# Mutating a minibinder against an acyl-CoA thioesterase

The target is an acyl-CoA thioesterase from Bacteroidota.

Target sequence: MMEEKINQSEVRQFRTVFPGTINSNGSLFGGLTMKWMDETAYISATRFSRRELFTIRVEKIRFLKTIRPDTFVELIAKVESEETYRINVKVEIFEEDRYSGNREKAVDGIFIFGCRDENSKLGKIAEKE

Starting binder sequence: GLPGVKPPITVIVPPKRPDPDVFDDNPEAREALGNPEPDQEYTFKSTSKANKELDEADKEANQ

Here is the predicted structure of the unmutated complex.
Amino acid sequence: MMEEKINQSEVRQFRTVFPGTINSNGSLFGGLTMKWMDETAYISATRFSRRELFTIRVEKIRFLKTIRPDTFVELIAKVESEETYRINVKVEIFEEDRYSGNREKAVDGIFIFGCRDENSKLGKIAEKE
Amino acid sequence: GLPGVKPPITVIVPPKRPDPDVFDDNPEAREALGNPEPDQEYTFKSTSKANKELDEADKEANQ
Repeated sequence: MMEEKINQSEVRQFRTVFPGTINSNGSLFGGLTMKWMDETAYISATRFSRRELFTIRVEKIRFLKTIRPDTFVELIAKVESEETYRINVKVEIFEEDRYSGNREKAVDGIFIFGCRDENSKLGKIAEKE
Repeated sequence: GLPGVKPPITVIVPPKRPDPDVFDDNPEAREALGNPEPDQEYTFKSTSKANKELDEADKEANQ
């Protein structure tokens, strides 16, 4: 039941990295990368929990390589675990060369979501047994 | 396994979802995201009270 629910939380998205997405410092990918990962993880966590969620923090994110312009990226998000006040979603980005099709992991990290209770405090996601 | 994992670097960001423009205006986030080290783990925390609430909830769970 939980294992099936976790497996069904997997979300995959594909995006094209266009040259115009690079900021003036040549460092576009950080902020936009975080936005793309958060969006993908949000879908995963929301489909898993069916709650109104928000991102609390991003932990253990690694930027293993620069994502180049003129490549494809595949973002893969999947719930890793559910705790009393948080849902932990693992997100990975694979960069794919447009022509060779070679893939390399570029980024991974844990996106942590929570919800609010009726008193605007951090709400319970799951009951601890 | 050759290199050990360095201690995480924590970057404080605004409490809303990440946005490219927000990171460009946040010097700490821009530095970390503009030239990250491959063997470095990073943690990005919002400035919201949710981070404090989560830290407090985690302390209670460990007791």

Every structure and binding effect described here comes from computational prediction, not from experiment.

## 1. Asn35Asp

The binder's loop residue Asn35 has no consistent contact with the target. What does a negative charge do here?

It is expected to make little difference, so the starting design remains the running best. Asp35 only grazes target Asn25, probably too lightly to matter.

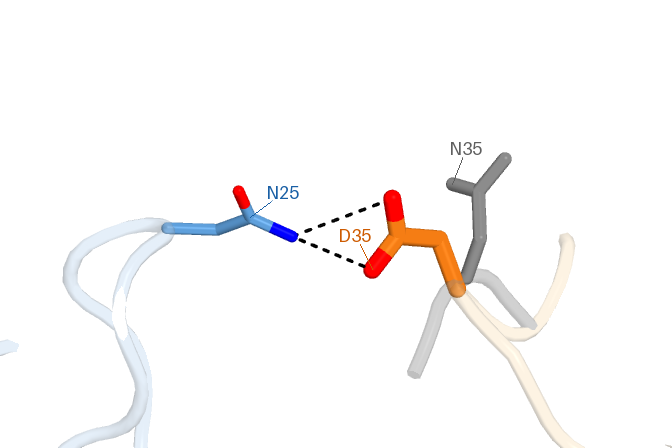
Asn35Asp is shown near target Asn25, with the old side chain gray, the new one orange and target residues blue. In every panel, a dashed line is a polar contact in that particular model; some don't hold up in repeat predictions, and the text doesn't count them.

## 2. Pro20Leu/Pro38Met/Glu41Trp

In the binder's loops, Pro20 has no regular partner, Pro38 rests on target Leu64, and Glu41 lies against target Lys60 and Arg62. How do three larger, hydrophobic side chains fare?

Predicted binding stays about level, and the variant is set aside. Leu20 brushes target Lys35 and Asp38, Met38 meets Phe63 and Lys65, and Trp41 keeps the old partners. Binder Asp39 adds a backbone hydrogen bond to target Phe63, with no clear net benefit.

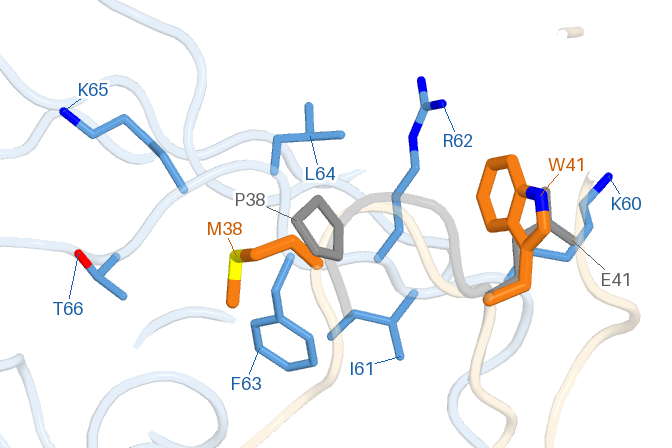
Glu41Trp and Pro38Met are shown beside the target stretch from Lys60 to Thr66.

## 3. Glu37Leu/Tyr42Ser/Leu54Lys

Binder loop residue Glu37 skims target Phe63. Tyr42, in strand 2, lies on Phe63 and pairs its backbone with target Lys60 and Ile61. Leu54, in helix 2, nestles against target Ile56, Tyr85, Arg86 and Leu122. What follows from replacing all three?

The combination is expected to hurt and is dropped. The model cannot place this binder reliably, so its contacts are unknown. Losing an aromatic ring and putting a positive charge near Arg86 are plausible causes, but neither is tested alone.

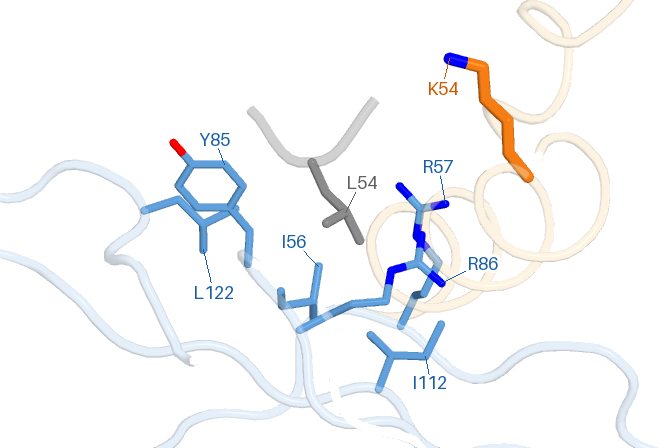
Leu54Lys is overlaid on the earlier design's pose, among target Ile56, Arg57, Tyr85, Arg86, Ile112 and Leu122.

## 4. Pro20Lys

Binder Pro20 sits in a loop without a lasting target contact. Does a flexible, positive side chain change anything?

No real effect is expected, and the running best stands. Lys20 finds no partner either, which likely explains the indifference.

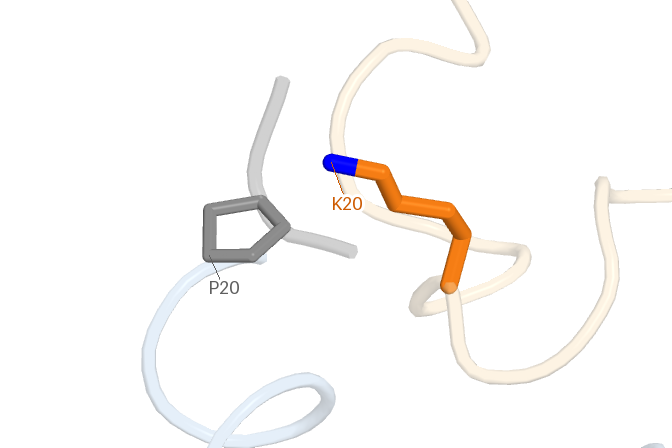
Pro20Lys is shown with the old binder overlaid on the new pose and no target residue near enough to draw.

## 5. Glu53Phe

Glu53, in the binder's helix 2, forms a salt bridge with target Arg116, lies against Leu122 and hydrogen-bonds to its backbone. What happens with an aromatic ring here?

This mutation is expected to hurt, and it is not kept. No dependable binding pose emerges. Phenylalanine can form neither the salt bridge nor the side-chain hydrogen bond, so the loss of these polar links is a likely cause.

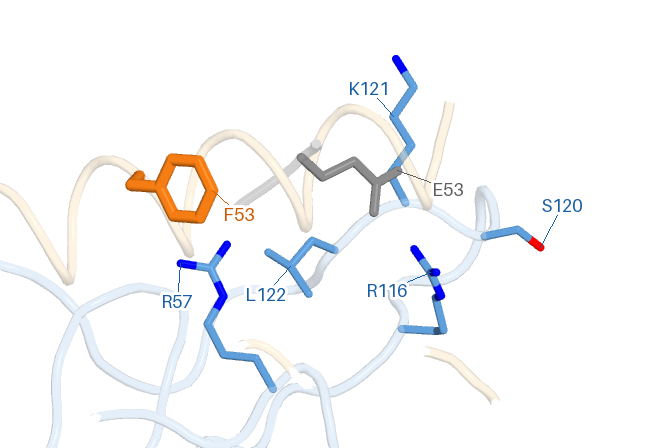
Glu53Phe is overlaid on the earlier design's pose, near target Arg57, Arg116, Ser120, Lys121 and Leu122.

## 6. Pro18Trp/Asp24His/Leu54Asn

The binder's Pro18, in a loop, and Asp24, in helix 1, hold no steady contacts, while Leu54 touches target Ile56, Tyr85, Arg86 and Leu122. What is the net effect of these three mutations?

Binding is expected to be much the same, so none carries forward. Asn54 retains only Ile56, and His24 stays unengaged, but Trp18 spreads over target Met34, Asp38, Thr55, Arg57 and Val58. A gain at one site may offset a loss at the other.

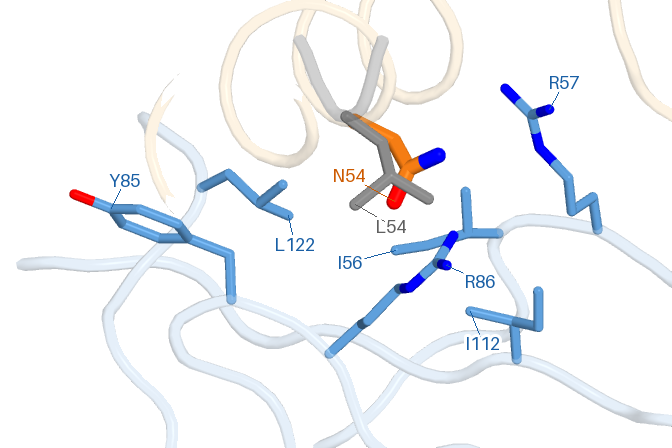
Leu54Asn is shown among target Ile56, Arg57, Tyr85, Arg86, Ile112 and Leu122.

## 7. Arg17Leu/Pro38Lys/Ala57Ser

Binder loop residue Arg17 has no settled partner, Pro38 touches target Leu64, and Ala57 in helix 2 touches target Tyr85. How does the interface respond to this trio?

The prediction hardly moves, and the running best is unchanged. Leu17 grazes target Ile56, Lys38 brushes Phe63 and Leu64, and Ser57, still small, stays on Tyr85. These peripheral changes seem to add or remove little.

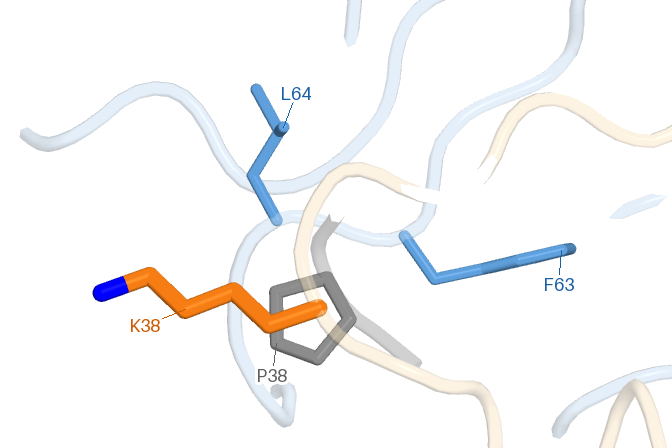
Pro38Lys is shown beside target Phe63 and Leu64.

## 8. Arg17Glu/Pro20Lys/Phe23Ile

Binder Arg17 and Pro20 lack stable contacts, while Phe23 in helix 1 leans on target Met34. What do two new charges and a branched side chain bring?

They are expected to be roughly neutral and are not adopted. Glu17 and Lys20 stay free, and Ile23 reaches target Met34, Asp38 and Val58, suggesting that this position need not be aromatic. Binder Asp19 gains a salt bridge to target Arg116, while Pro38 loses target Leu64.

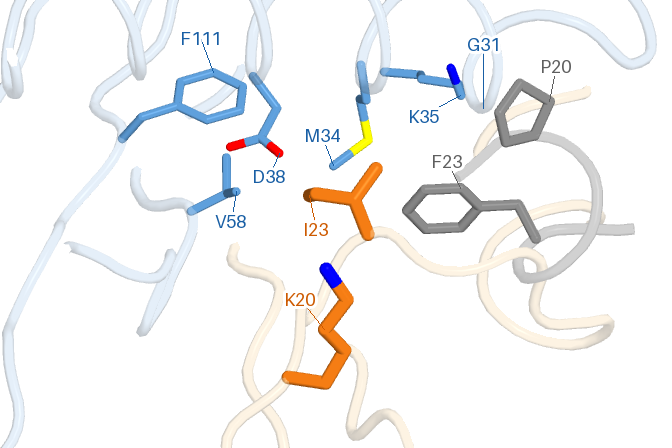
Phe23Ile and Pro20Lys are shown with the old binder overlaid on the new pose, along with target Gly31, Met34, Lys35, Asp38, Val58 and Phe111.

## 9. Pro27Ile

Pro27 lies in the binder's helix 1 and makes no consistent target contact. What does isoleucine do in its place?

It is expected to help, and this variant becomes the running best. Ile27 settles against Gly31 and Lys35 in a target helix. Binder Phe23 gains target Lys35, Asp38 and Thr55, although binder Leu33 loses its contacts. Glycine leaves room for a bulky neighbor, so Ile27 probably fills open space, and removing proline may also favor the binder's helix.

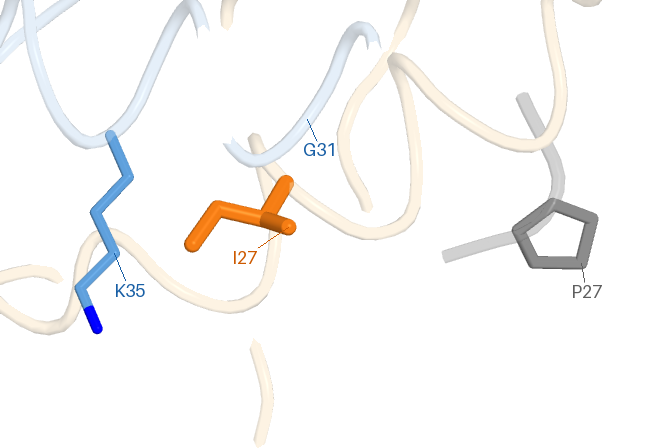
Pro27Ile is shown with the old binder overlaid on the new pose, beside target Gly31 and Lys35.

## 10. Pro38Ile

The binder's Pro38 still rests on target Leu64. How does the same substitution play out in this loop?

Here it is expected to hurt, so proline stays. Ile38 touches target Leu64 and Lys65, and binder Asp39 gains a backbone bond to target Phe63. However, the pose shifts, and binder Phe23 loses target Asp38, Thr55 and Phe111. That distant loss may outweigh the local gains. Methionine and lysine were tolerated in earlier combinations, so proline itself may not be essential.

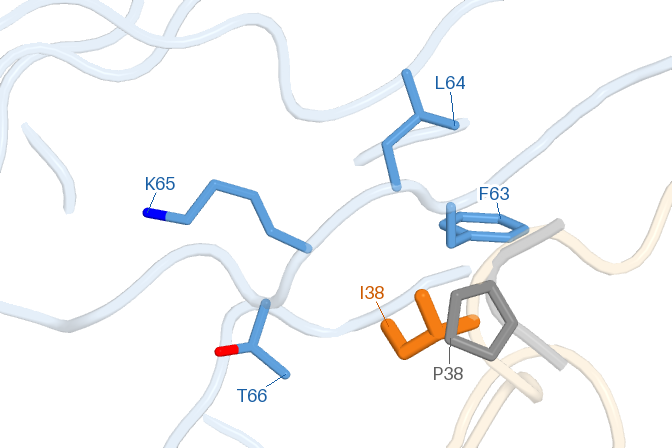
Pro38Ile is shown beside target Phe63, Leu64, Lys65 and Thr66.

## 11. Phe23Ile/Asn26Ile/Asn35Asp

Binder Phe23 now touches target Met34, Lys35, Asp38, Thr55, Val58 and Phe111. Asn26, also in helix 1, grazes Met34, and binder Asn35 remains free. What comes of changing them together?

The set is expected to help, and all three join the running best. Ile23 keeps target Asp38 and Thr55, Ile26 lies against Arg57, and Asp35 brushes Asn25. Binder Ile27 gains target Met34, while binder Asp19 meets target Phe54 and forms a salt bridge with Arg116. Ile26 covering the hydrocarbon part of Arg57 is a plausible contributor, but no variant isolates it.

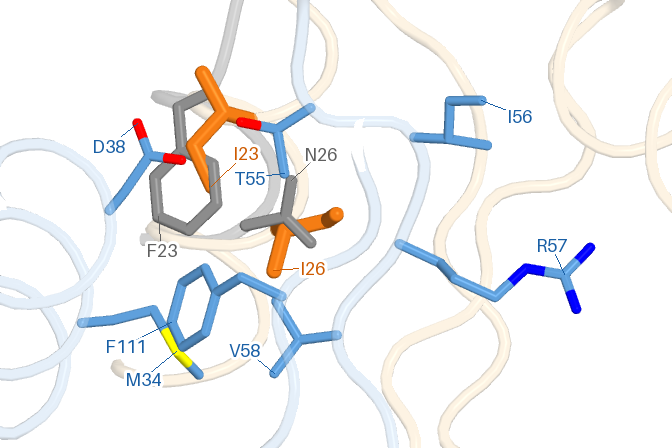
Phe23Ile and Asn26Ile are shown near target Met34, Asp38, Thr55 to Val58 and Phe111.

## 12. Asn51Gln

Asn51, in the binder's helix 2, touches target Ile56 and hydrogen-bonds to its backbone and to Arg57. Does one extra methylene group matter?

The longer side chain is expected to hurt and is discarded. Gln51 still touches both residues but loses the hydrogen bonds, and a new salt bridge from binder Asp58 to target Arg57 does not make up for it. Asparagine's shorter reach appears to place the amide where it can bond.

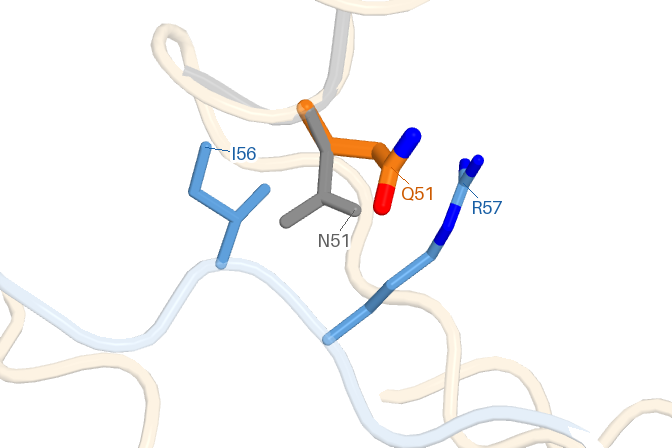
Asn51Gln is shown beside target Ile56 and Arg57.

## 13. Asp19Ser

Binder loop residue Asp19 touches target Phe54 and forms a salt bridge with Arg116. What is the effect of a small, neutral side chain?

Serine is expected to help, giving a new running best. Ser19 has no steady contact, but binder Pro20 and Asp21 now lie on target Phe54, and Asp21 hydrogen-bonds to the backbone of Thr55. Releasing the salt bridge may let the loop settle along this target strand. Binder Lys49 also leaves the like-charged target Arg116, though it gives up a hydrogen bond to Ser120.

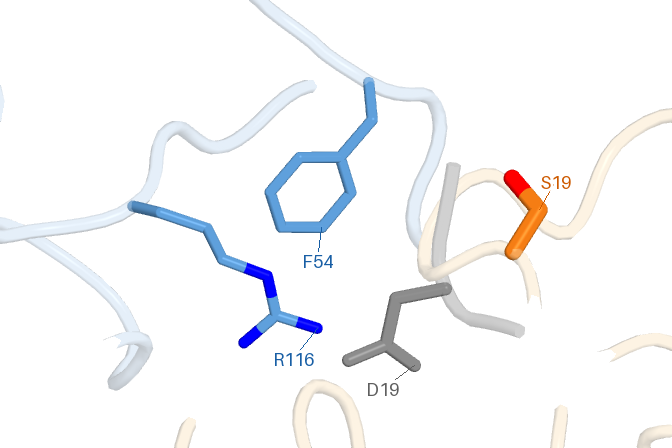
Asp19Ser is shown near target Phe54 and Arg116.

## 14. Leu54Glu

Binder Leu54 sits among target Ile56, Tyr85, Arg86 and Leu122, with Arg57 nearby. How does a negative charge fare beside two arginines?

It is expected to hurt badly, and leucine is retained. Glu54 forms salt bridges with both arginines and still touches Ile56 and Leu122, but loses Tyr85. Stripping water from a charge in this largely hydrophobic site probably costs more than the bridges repay. That would fit the setback with lysine and the tolerance of neutral asparagine, though both came with other mutations.

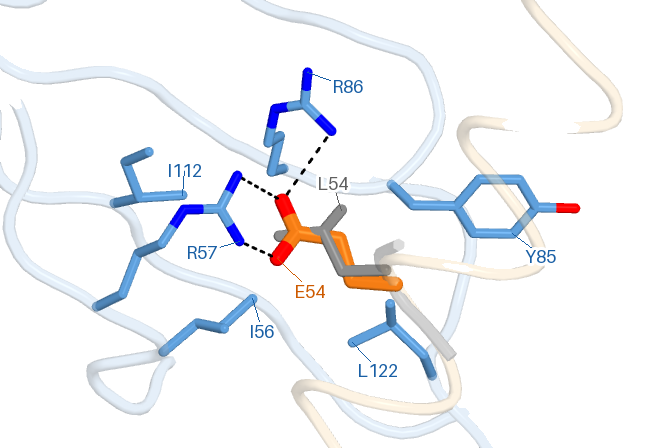
Leu54Glu is shown among target Ile56, Arg57, Tyr85, Arg86, Ile112 and Leu122.

## 15. Ile23Leu

Ile23, in the binder's helix 1, touches target Asp38 and Thr55. Does moving the side chain's branch point matter?

Little change is expected, so Ile23 stays. Leu23 keeps Asp38 and loses Thr55, which suggests that hydrophobic bulk counts for more here than exact shape.

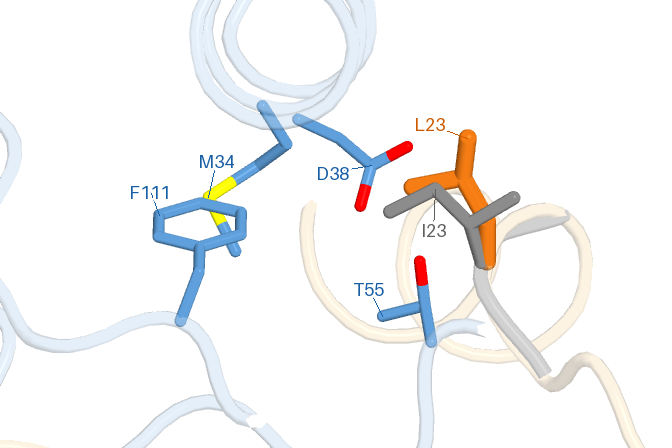
Ile23Leu is shown near target Met34, Asp38, Thr55 and Phe111.

## 16. Asp21Leu/Arg30Met/Tyr42Met

Binder Asp21 lies on target Phe54 and bonds to the Thr55 backbone. Arg30, in helix 1, covers target Gly30, Met34 and Phe63, and Tyr42 touches Phe63 while pairing with Lys60 and Ile61. What happens when all three become aliphatic?

The variant is expected to hurt greatly and is rejected. Both methionines preserve the old contacts, but Leu21 has no steady partner. Binder Pro20 leaves target Phe54, Val22 loses its backbone bond to target Thr55, and Pro38 leaves target Leu64. The loosened loop points toward Asp21Leu, although the mutations are not separated.

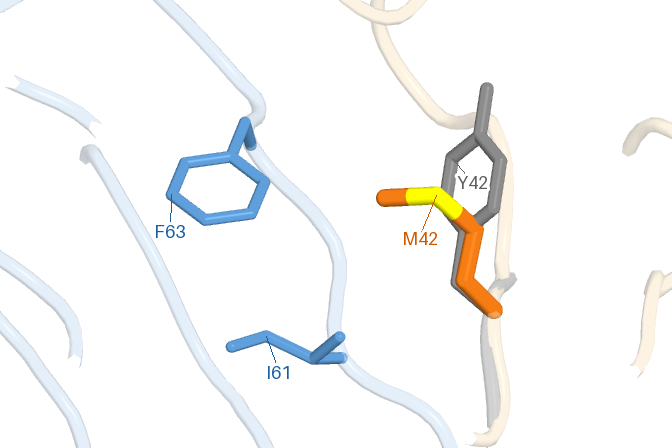
Tyr42Met is shown beside target Ile61 and Phe63.

## 17. Ile23Gly

Binder Ile23 rests against target Asp38 and Thr55. What if its side chain is removed altogether?

This is expected to hurt severely, and the running best stands. Gly23 only skims Thr55, binder Pro20 loses target Phe54, and binder Asp21 and Val22 lose their hydrogen bonds to Thr55. Since phenylalanine, isoleucine and leucine are all tolerated, a bulky side chain probably anchors the preceding loop, which flexible glycine cannot do.

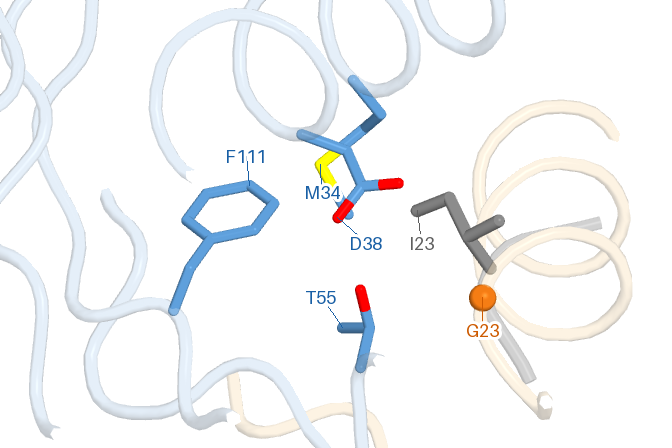
Ile23Gly is shown near target Met34, Asp38, Thr55 and Phe111.

## The best design and what the target favors

The best design comes from variant 13 and carries Asp19Ser/Phe23Ile/Asn26Ile/Pro27Ile/Asn35Asp. It is predicted to bind far better than the start, with a confidently modelled interface.

Final binder sequence: GLPGVKPPITVIVPPKRPSPDVIDDIIEAREALGDPEPDQEYTFKSTSKANKELDEADKEANQ

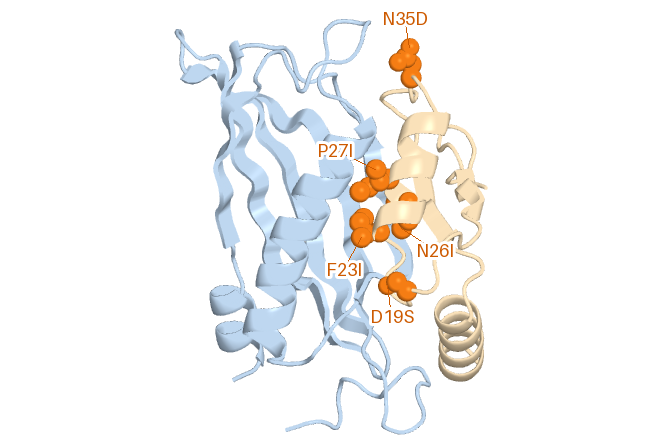
The final complex is shown with the target pale blue, the binder pale orange and the side chains that differ from the start as orange spheres.

The predictions favor a binder that follows the target strand from Phe54 to Phe63. Binder Tyr42 and Phe44 pair with its backbone and cover Phe63, while Pro20, Asp21 and Val22 hold the end at Phe54 and Thr55.

In helix 1, they favor a bulky hydrophobic residue at position 23 and isoleucine at 27, over target Gly31 and Lys35. Ile26 against target Arg57 and Val58 also looks suitable. In helix 2, they favor the short amide of Asn51 for target Ile56 and Arg57, the polar Glu53 for the Leu122 backbone, and an uncharged residue such as leucine at 54. In the loop, serine is preferred to aspartate at 19.

The predictions argue against a charge at binder position 54, glycine at 23, glutamine at 51, phenylalanine at 53 and isoleucine at 38. An added salt bridge is no guarantee of better predicted binding, and mutations that loosen the loop at positions 20 to 22 are best avoided.